The target is a DUF2958 domain-containing protein from Flavobacteriaceae.

Target sequence: MKLITQHLTNRFDQIGNQSEIENPLIIAKFFNPGGAGTWYATEYNPETKICYGYVTGLAYDEWGTFSIDELETVQLPFGLSIERDIHFDEIHFKELMQKKRLNELPKKDLQQDKNQGLERS

Starting nanobody, numbered sequentially along the chain: QVQLQESGGGLVQPGGSLRLSCAASGDISRFEAMGWYRQSPGKQRELVATIEAGGLTFHVYSVKGRFTISRENAKNAWYLQMNSLKPEDTGVYYCHAMDLAGRVSWGQGTQVTVSS

All structures and effects on binding described here are computed estimates, untested by experiment.

## Mutant 1

Q: How do E52->M in the binder's CDR2 and G102->R in its CDR3 affect binding?

A: Predicted binding is much weaker, so the starting design remains the parent sequence. Binder E52 only grazes target L58 and Y60, and G102 has no consistent partner. The mutant cannot be placed reliably on the target, and neither mutation can be blamed individually.

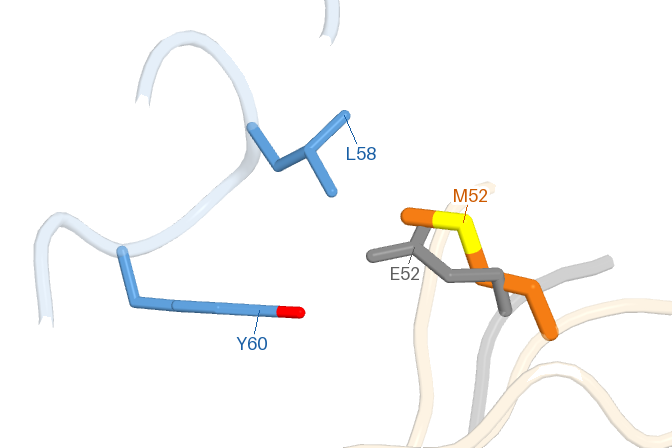
E52->M on the parent's pose near target L58 and Y60, with the old side chain gray, the new one orange and target residues blue. In every panel, a dashed line is a polar contact in that particular model; some don't hold up in repeat predictions, and the text doesn't count them.

## Mutant 2

Q: What does T57->I in CDR2 do?

A: It is expected to reduce affinity sharply. Binder T57 rests against target E70 and hydrogen-bonds to it through both backbone and side chain. Isoleucine has no hydroxyl to offer the carboxylate, which may explain why no dependable binding mode emerges.

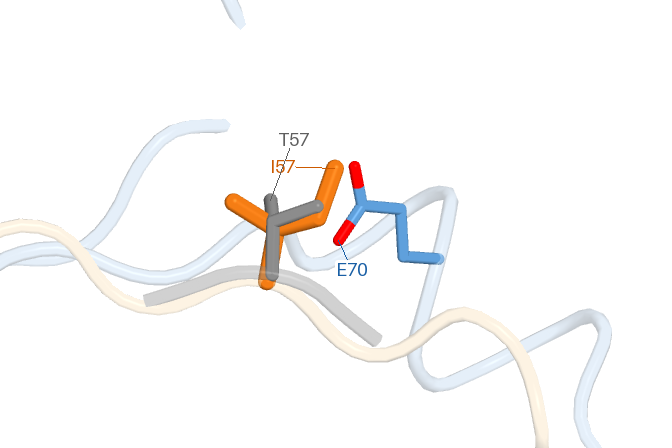
T57->I on the parent's pose, beside target E70.

## Mutant 3

Q: What if E52->M is paired with L56->I in CDR2?

A: The pair is predicted to be beneficial, and both mutations enter the parent sequence. Where glutamate makes only glancing contact, binder M52 lies against target W39 and L58. Binder I56 keeps leucine's contacts with target W39, L71 and V74, and in this model reaches I82 in place of E70. Both plausibly suit this nonpolar surface, though their contributions cannot be separated.

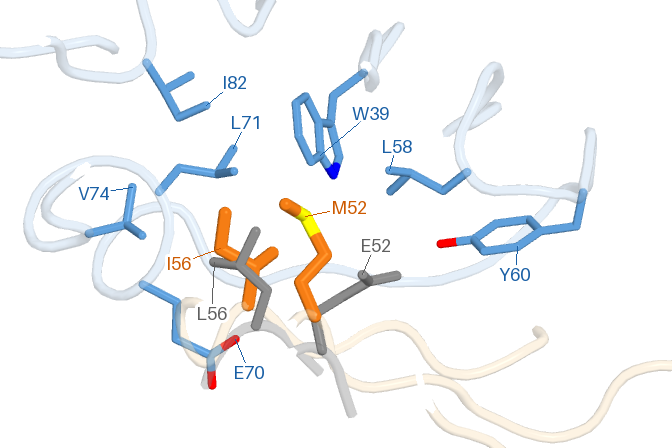
L56->I and E52->M among target W39, L58, Y60, E70, L71, V74 and I82.

## Mutant 4

Q: How does the binder fare with F31->Y in CDR1 and G54->D in CDR2?

A: It is expected to be a much weaker binder. Binder position 31 has no lasting target contact with either ring. Binder D54 presses against target V74, which glycine only brushes. Setting a charge against a nonpolar side chain is a likely cost, although F31->Y may also contribute.

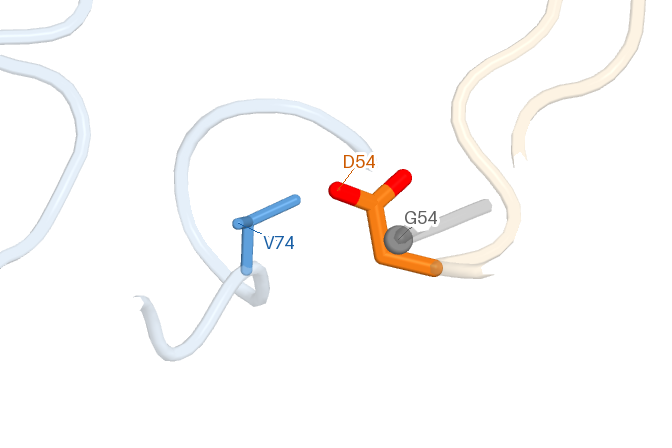
G54->D beside target V74.

## Mutant 5

Q: What does T57->I do now that the parent sequence carries M52 and I56?

A: Predicted binding is again greatly reduced. The parent's T57 still hydrogen-bonds to target E70, while the mutant has no convincing placement. The same result in two backgrounds supports the inference that this polar contact matters.

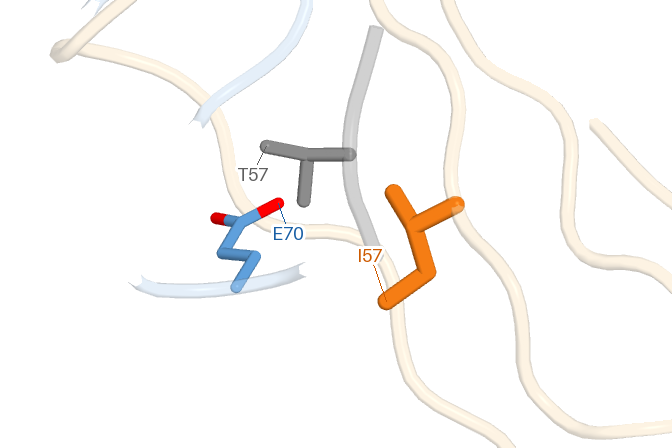
T57->I beside target E70.

## Mutant 6

Q: What follows from I56->T in CDR2 together with M98->L in CDR3?

A: The combination is predicted to be strongly deleterious. In the parent, I56 touches target W39, L71, V74 and I82, and M98 touches target L58 and A59. The mutant's pose is uncertain. A smaller, polar threonine probably suits the hydrophobic patch poorly, but its effect is not isolated.

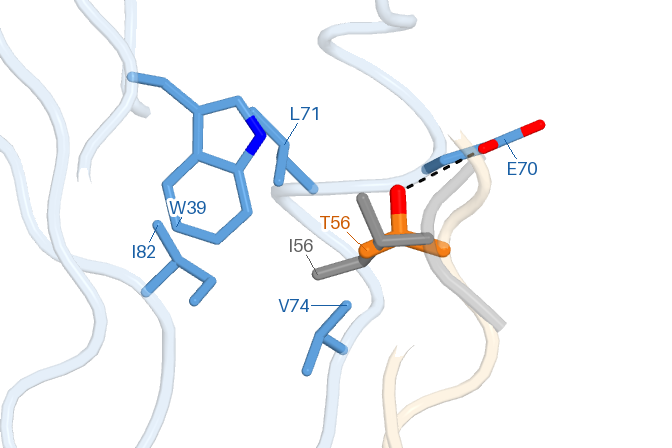
I56->T among target W39, E70, L71, V74 and I82.

## Mutant 7

Q: How does I56->Y alone affect the binder?

A: A large loss of affinity is expected. The contacts of binder I56 with target W39, L71, V74 and I82 give way to an ill-defined complex. Tyrosine may be too bulky for a site that accommodates leucine and isoleucine.

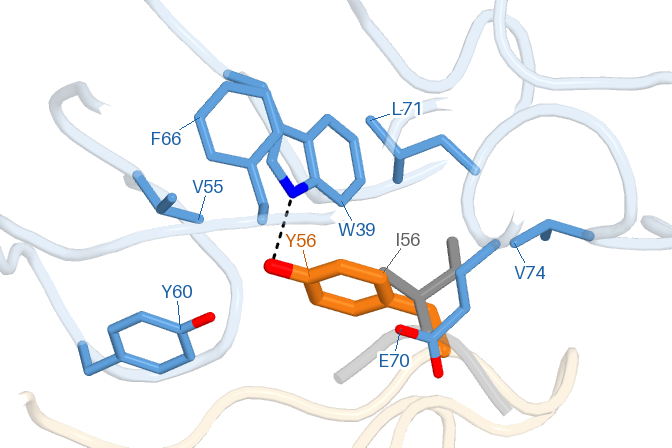
I56->Y with target W39, V55, Y60, F66, E70, L71 and V74.

## Mutant 8

Q: What is the effect of A33->V in CDR1?

A: Predicted binding is greatly improved, and V33 joins the parent sequence. Alanine has no steady partner, whereas valine reaches target L58. Its two extra methyl groups probably extend the hydrophobic contact with a loop residue that binder M52 also meets.

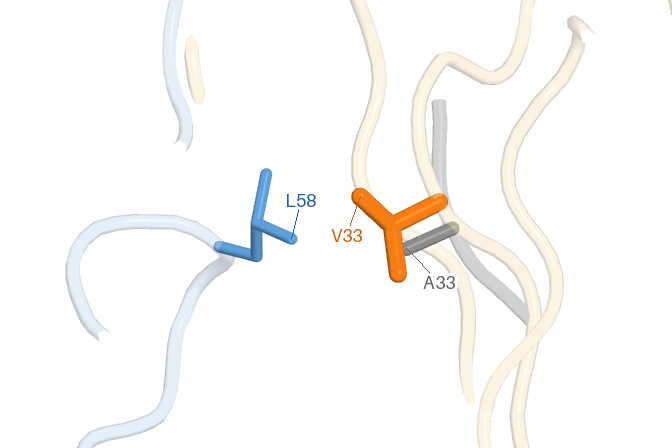
A33->V beside target L58.

## Mutant 9

Q: What happens with E32->Y in CDR1 and F58->D in CDR2?

A: Predicted binding is weaker, and the nanobody sits differently on the target. Binder F58 lies against target V55, Y60, E62, W63 and G64, while D58 instead meets target P77 and F78, hydrogen-bonding to the latter's backbone. Binder E32 only skims target A36, but Y32 contacts target A36, G37 and W39, with hydrogen bonds to target N32 and the A36 backbone. These new contacts apparently fail to make up for the original arrangement.

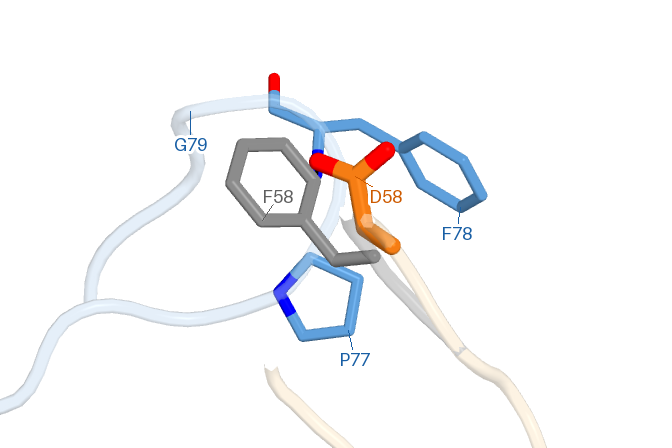
F58->D with the parent laid onto the mutant's pose, near target P77, F78 and G79.

## Mutant 10

Q: How does the binder respond to F58->Y?

A: The mutation is predicted to be highly deleterious. Phenylalanine fits against target V55, Y60 and the E62 to G64 strand, but with tyrosine no trustworthy pose is found. The added hydroxyl may lack room or a hydrogen-bond partner.

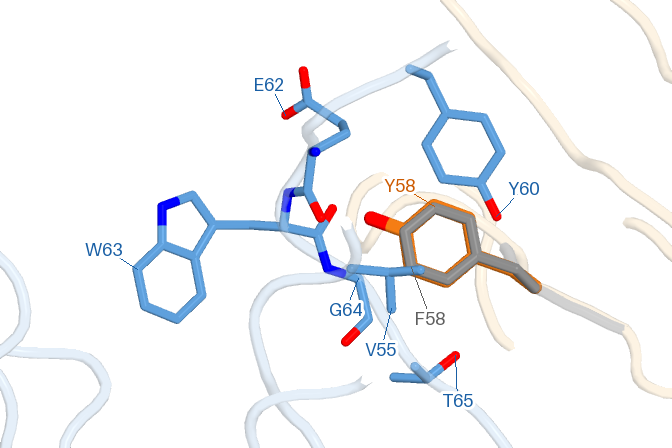
F58->Y on the parent's pose, with target V55, Y60 and E62 to T65.

## Mutant 11

Q: What about F58->L at the same binder position?

A: This is expected to reduce affinity. Leucine keeps the contacts with target V55, Y60 and G64 but loses E62 and W63. A smaller nonpolar side chain seems to fill the site less completely than the phenyl ring.

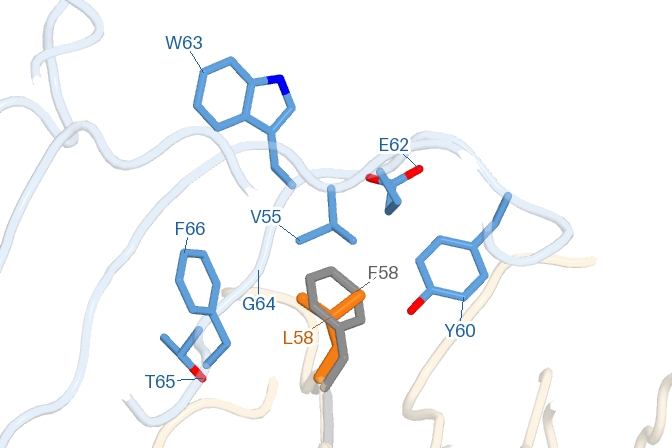
F58->L with target V55, Y60 and E62 to F66.

## Mutant 12

Q: What does V33->L in CDR1 do?

A: Predicted binding is essentially unchanged, and the parent sequence keeps valine. Binder V33 sits against target L58, while leucine only lightly touches target L58 and A59. The extra length appears to add nothing.

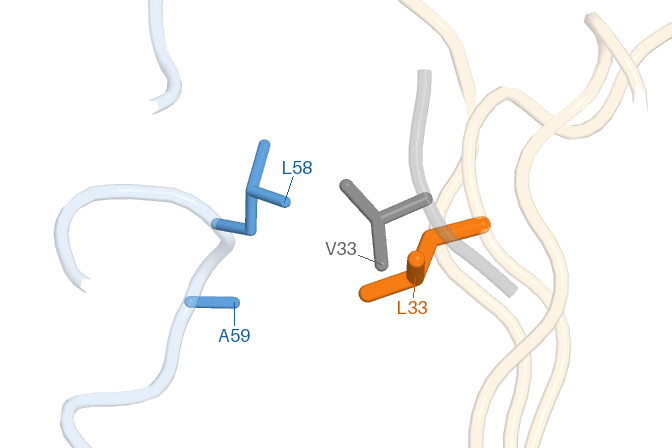
V33->L near target L58 and A59.

## Mutant 13

Q: How do I56->L and F58->Y behave together in CDR2?

A: The mutant is expected to be a far weaker binder. It has no reliable pose to compare with the parent's, where I56 occupies the patch around target W39 and L71, and F58 the site beside target Y60. Tyrosine is the likelier cause, since it is predicted to be deleterious alone and leucine is accommodated in the starting design.

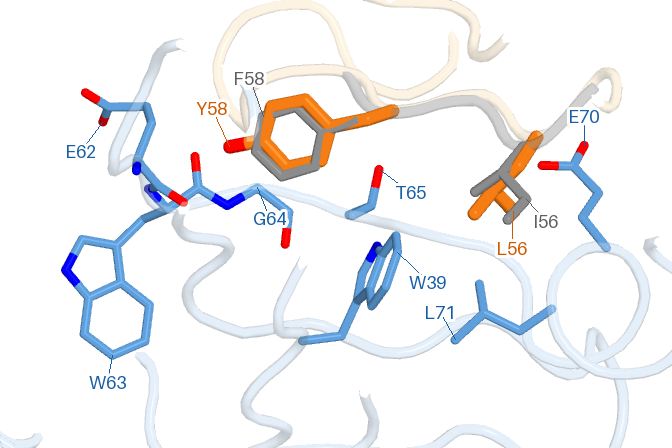
F58->Y and I56->L on the parent's pose, with target W39, E62 to T65, E70 and L71.

## Mutant 14

Q: What results from G54->V in CDR2 with M98->V in CDR3?

A: Together they are expected to enhance affinity, and both pass into the parent sequence. Binder V54 nestles against target V74 and L76, where glycine scarcely reaches V74. Binder V98 retains methionine's contact with target A59, and framework Y61 gains one with target S19. The added nonpolar contact at position 54 is a plausible reason, but neither mutation is tested alone.

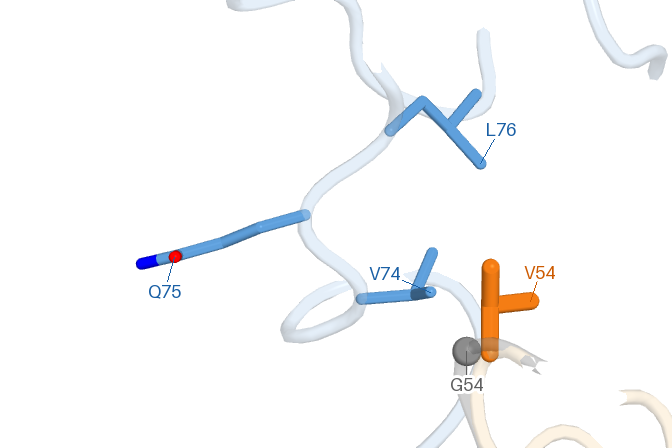
G54->V beside target V74, Q75 and L76.

## Mutant 15

Q: How does T50->N in CDR2 affect binding?

A: Predicted binding is greatly reduced. Threonine and asparagine both touch target Y60 and hydrogen-bond to it, so the contacts do not explain the difference.

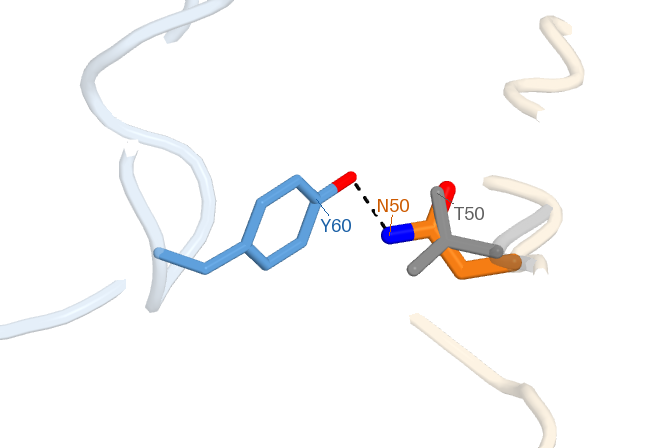
T50->N beside target Y60.

## Mutant 16

Q: What happens when F58->L in CDR2 accompanies V98->F in CDR3?

A: The pair is predicted to be deleterious. The new leucine keeps target V55, Y60 and G64 and gains F66, but again gives up E62 and W63. Binder F98 still meets target A59, while binder V33 loses target L58 and binder Y61 loses target S19. The result resembles that of F58->L alone, leaving the role of V98->F unclear.

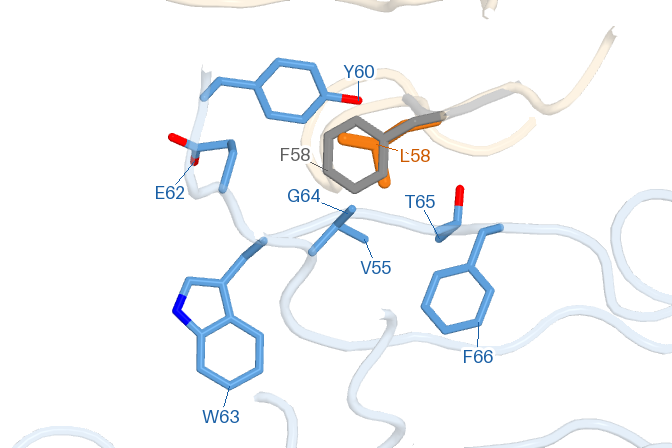
F58->L with target V55, Y60 and E62 to F66.

## What the predictions favor

The best design overall is mutant 14, which carries A33->V, E52->M, G54->V, L56->I and M98->V. Its interface is modeled with confidence, and its predicted binding is much stronger than that of the starting nanobody.

Final sequence: QVQLQESGGGLVQPGGSLRLSCAASGDISRFEVMGWYRQSPGKQRELVATIMAVGITFHVYSVKGRFTISRENAKNAWYLQMNSLKPEDTGVYYCHAVDLAGRVSWGQGTQVTVSS

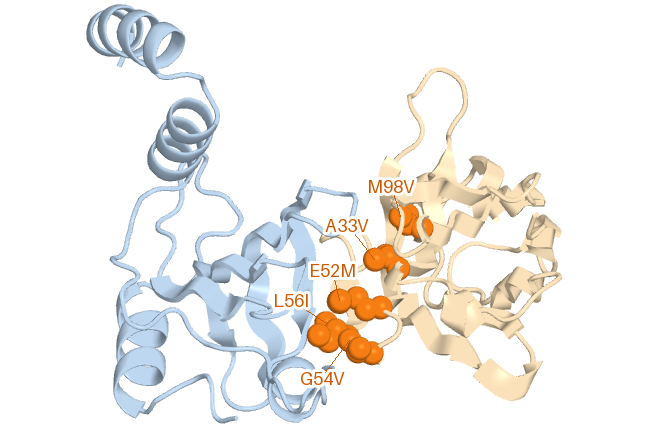
The final complex, with the target pale blue, the binder pale orange and side chains that differ from the start as orange spheres.

The predictions favor a largely hydrophobic interface carried by CDR2. Binder position 58 prefers phenylalanine, against target V55, Y60 and the E62 to G64 strand. Position 56 suits an aliphatic side chain such as isoleucine, among target W39, L71, V74 and I82. Nonpolar residues of modest size extend this surface: binder M52 meets target W39 and L58, binder V54 meets target V74 and L76, and binder V98 meets target A59. At binder position 33, near target L58, valine is favored over alanine, and leucine does about as well.

The favored polar contacts come from binder T57 to target E70 and binder T50 to target Y60. The backbone pairing of binder H59 with target T65 and the framework contacts of L47, Y61 and K64 persist, though no mutation probes them.

The models argue against tyrosine at binder position 56 or 58, leucine at 58, isoleucine at 57 and asparagine at 50. Aspartate at 54 or 58 and threonine at 56 also look unfavorable on these nonpolar surfaces, with less certainty because each appears only alongside another mutation.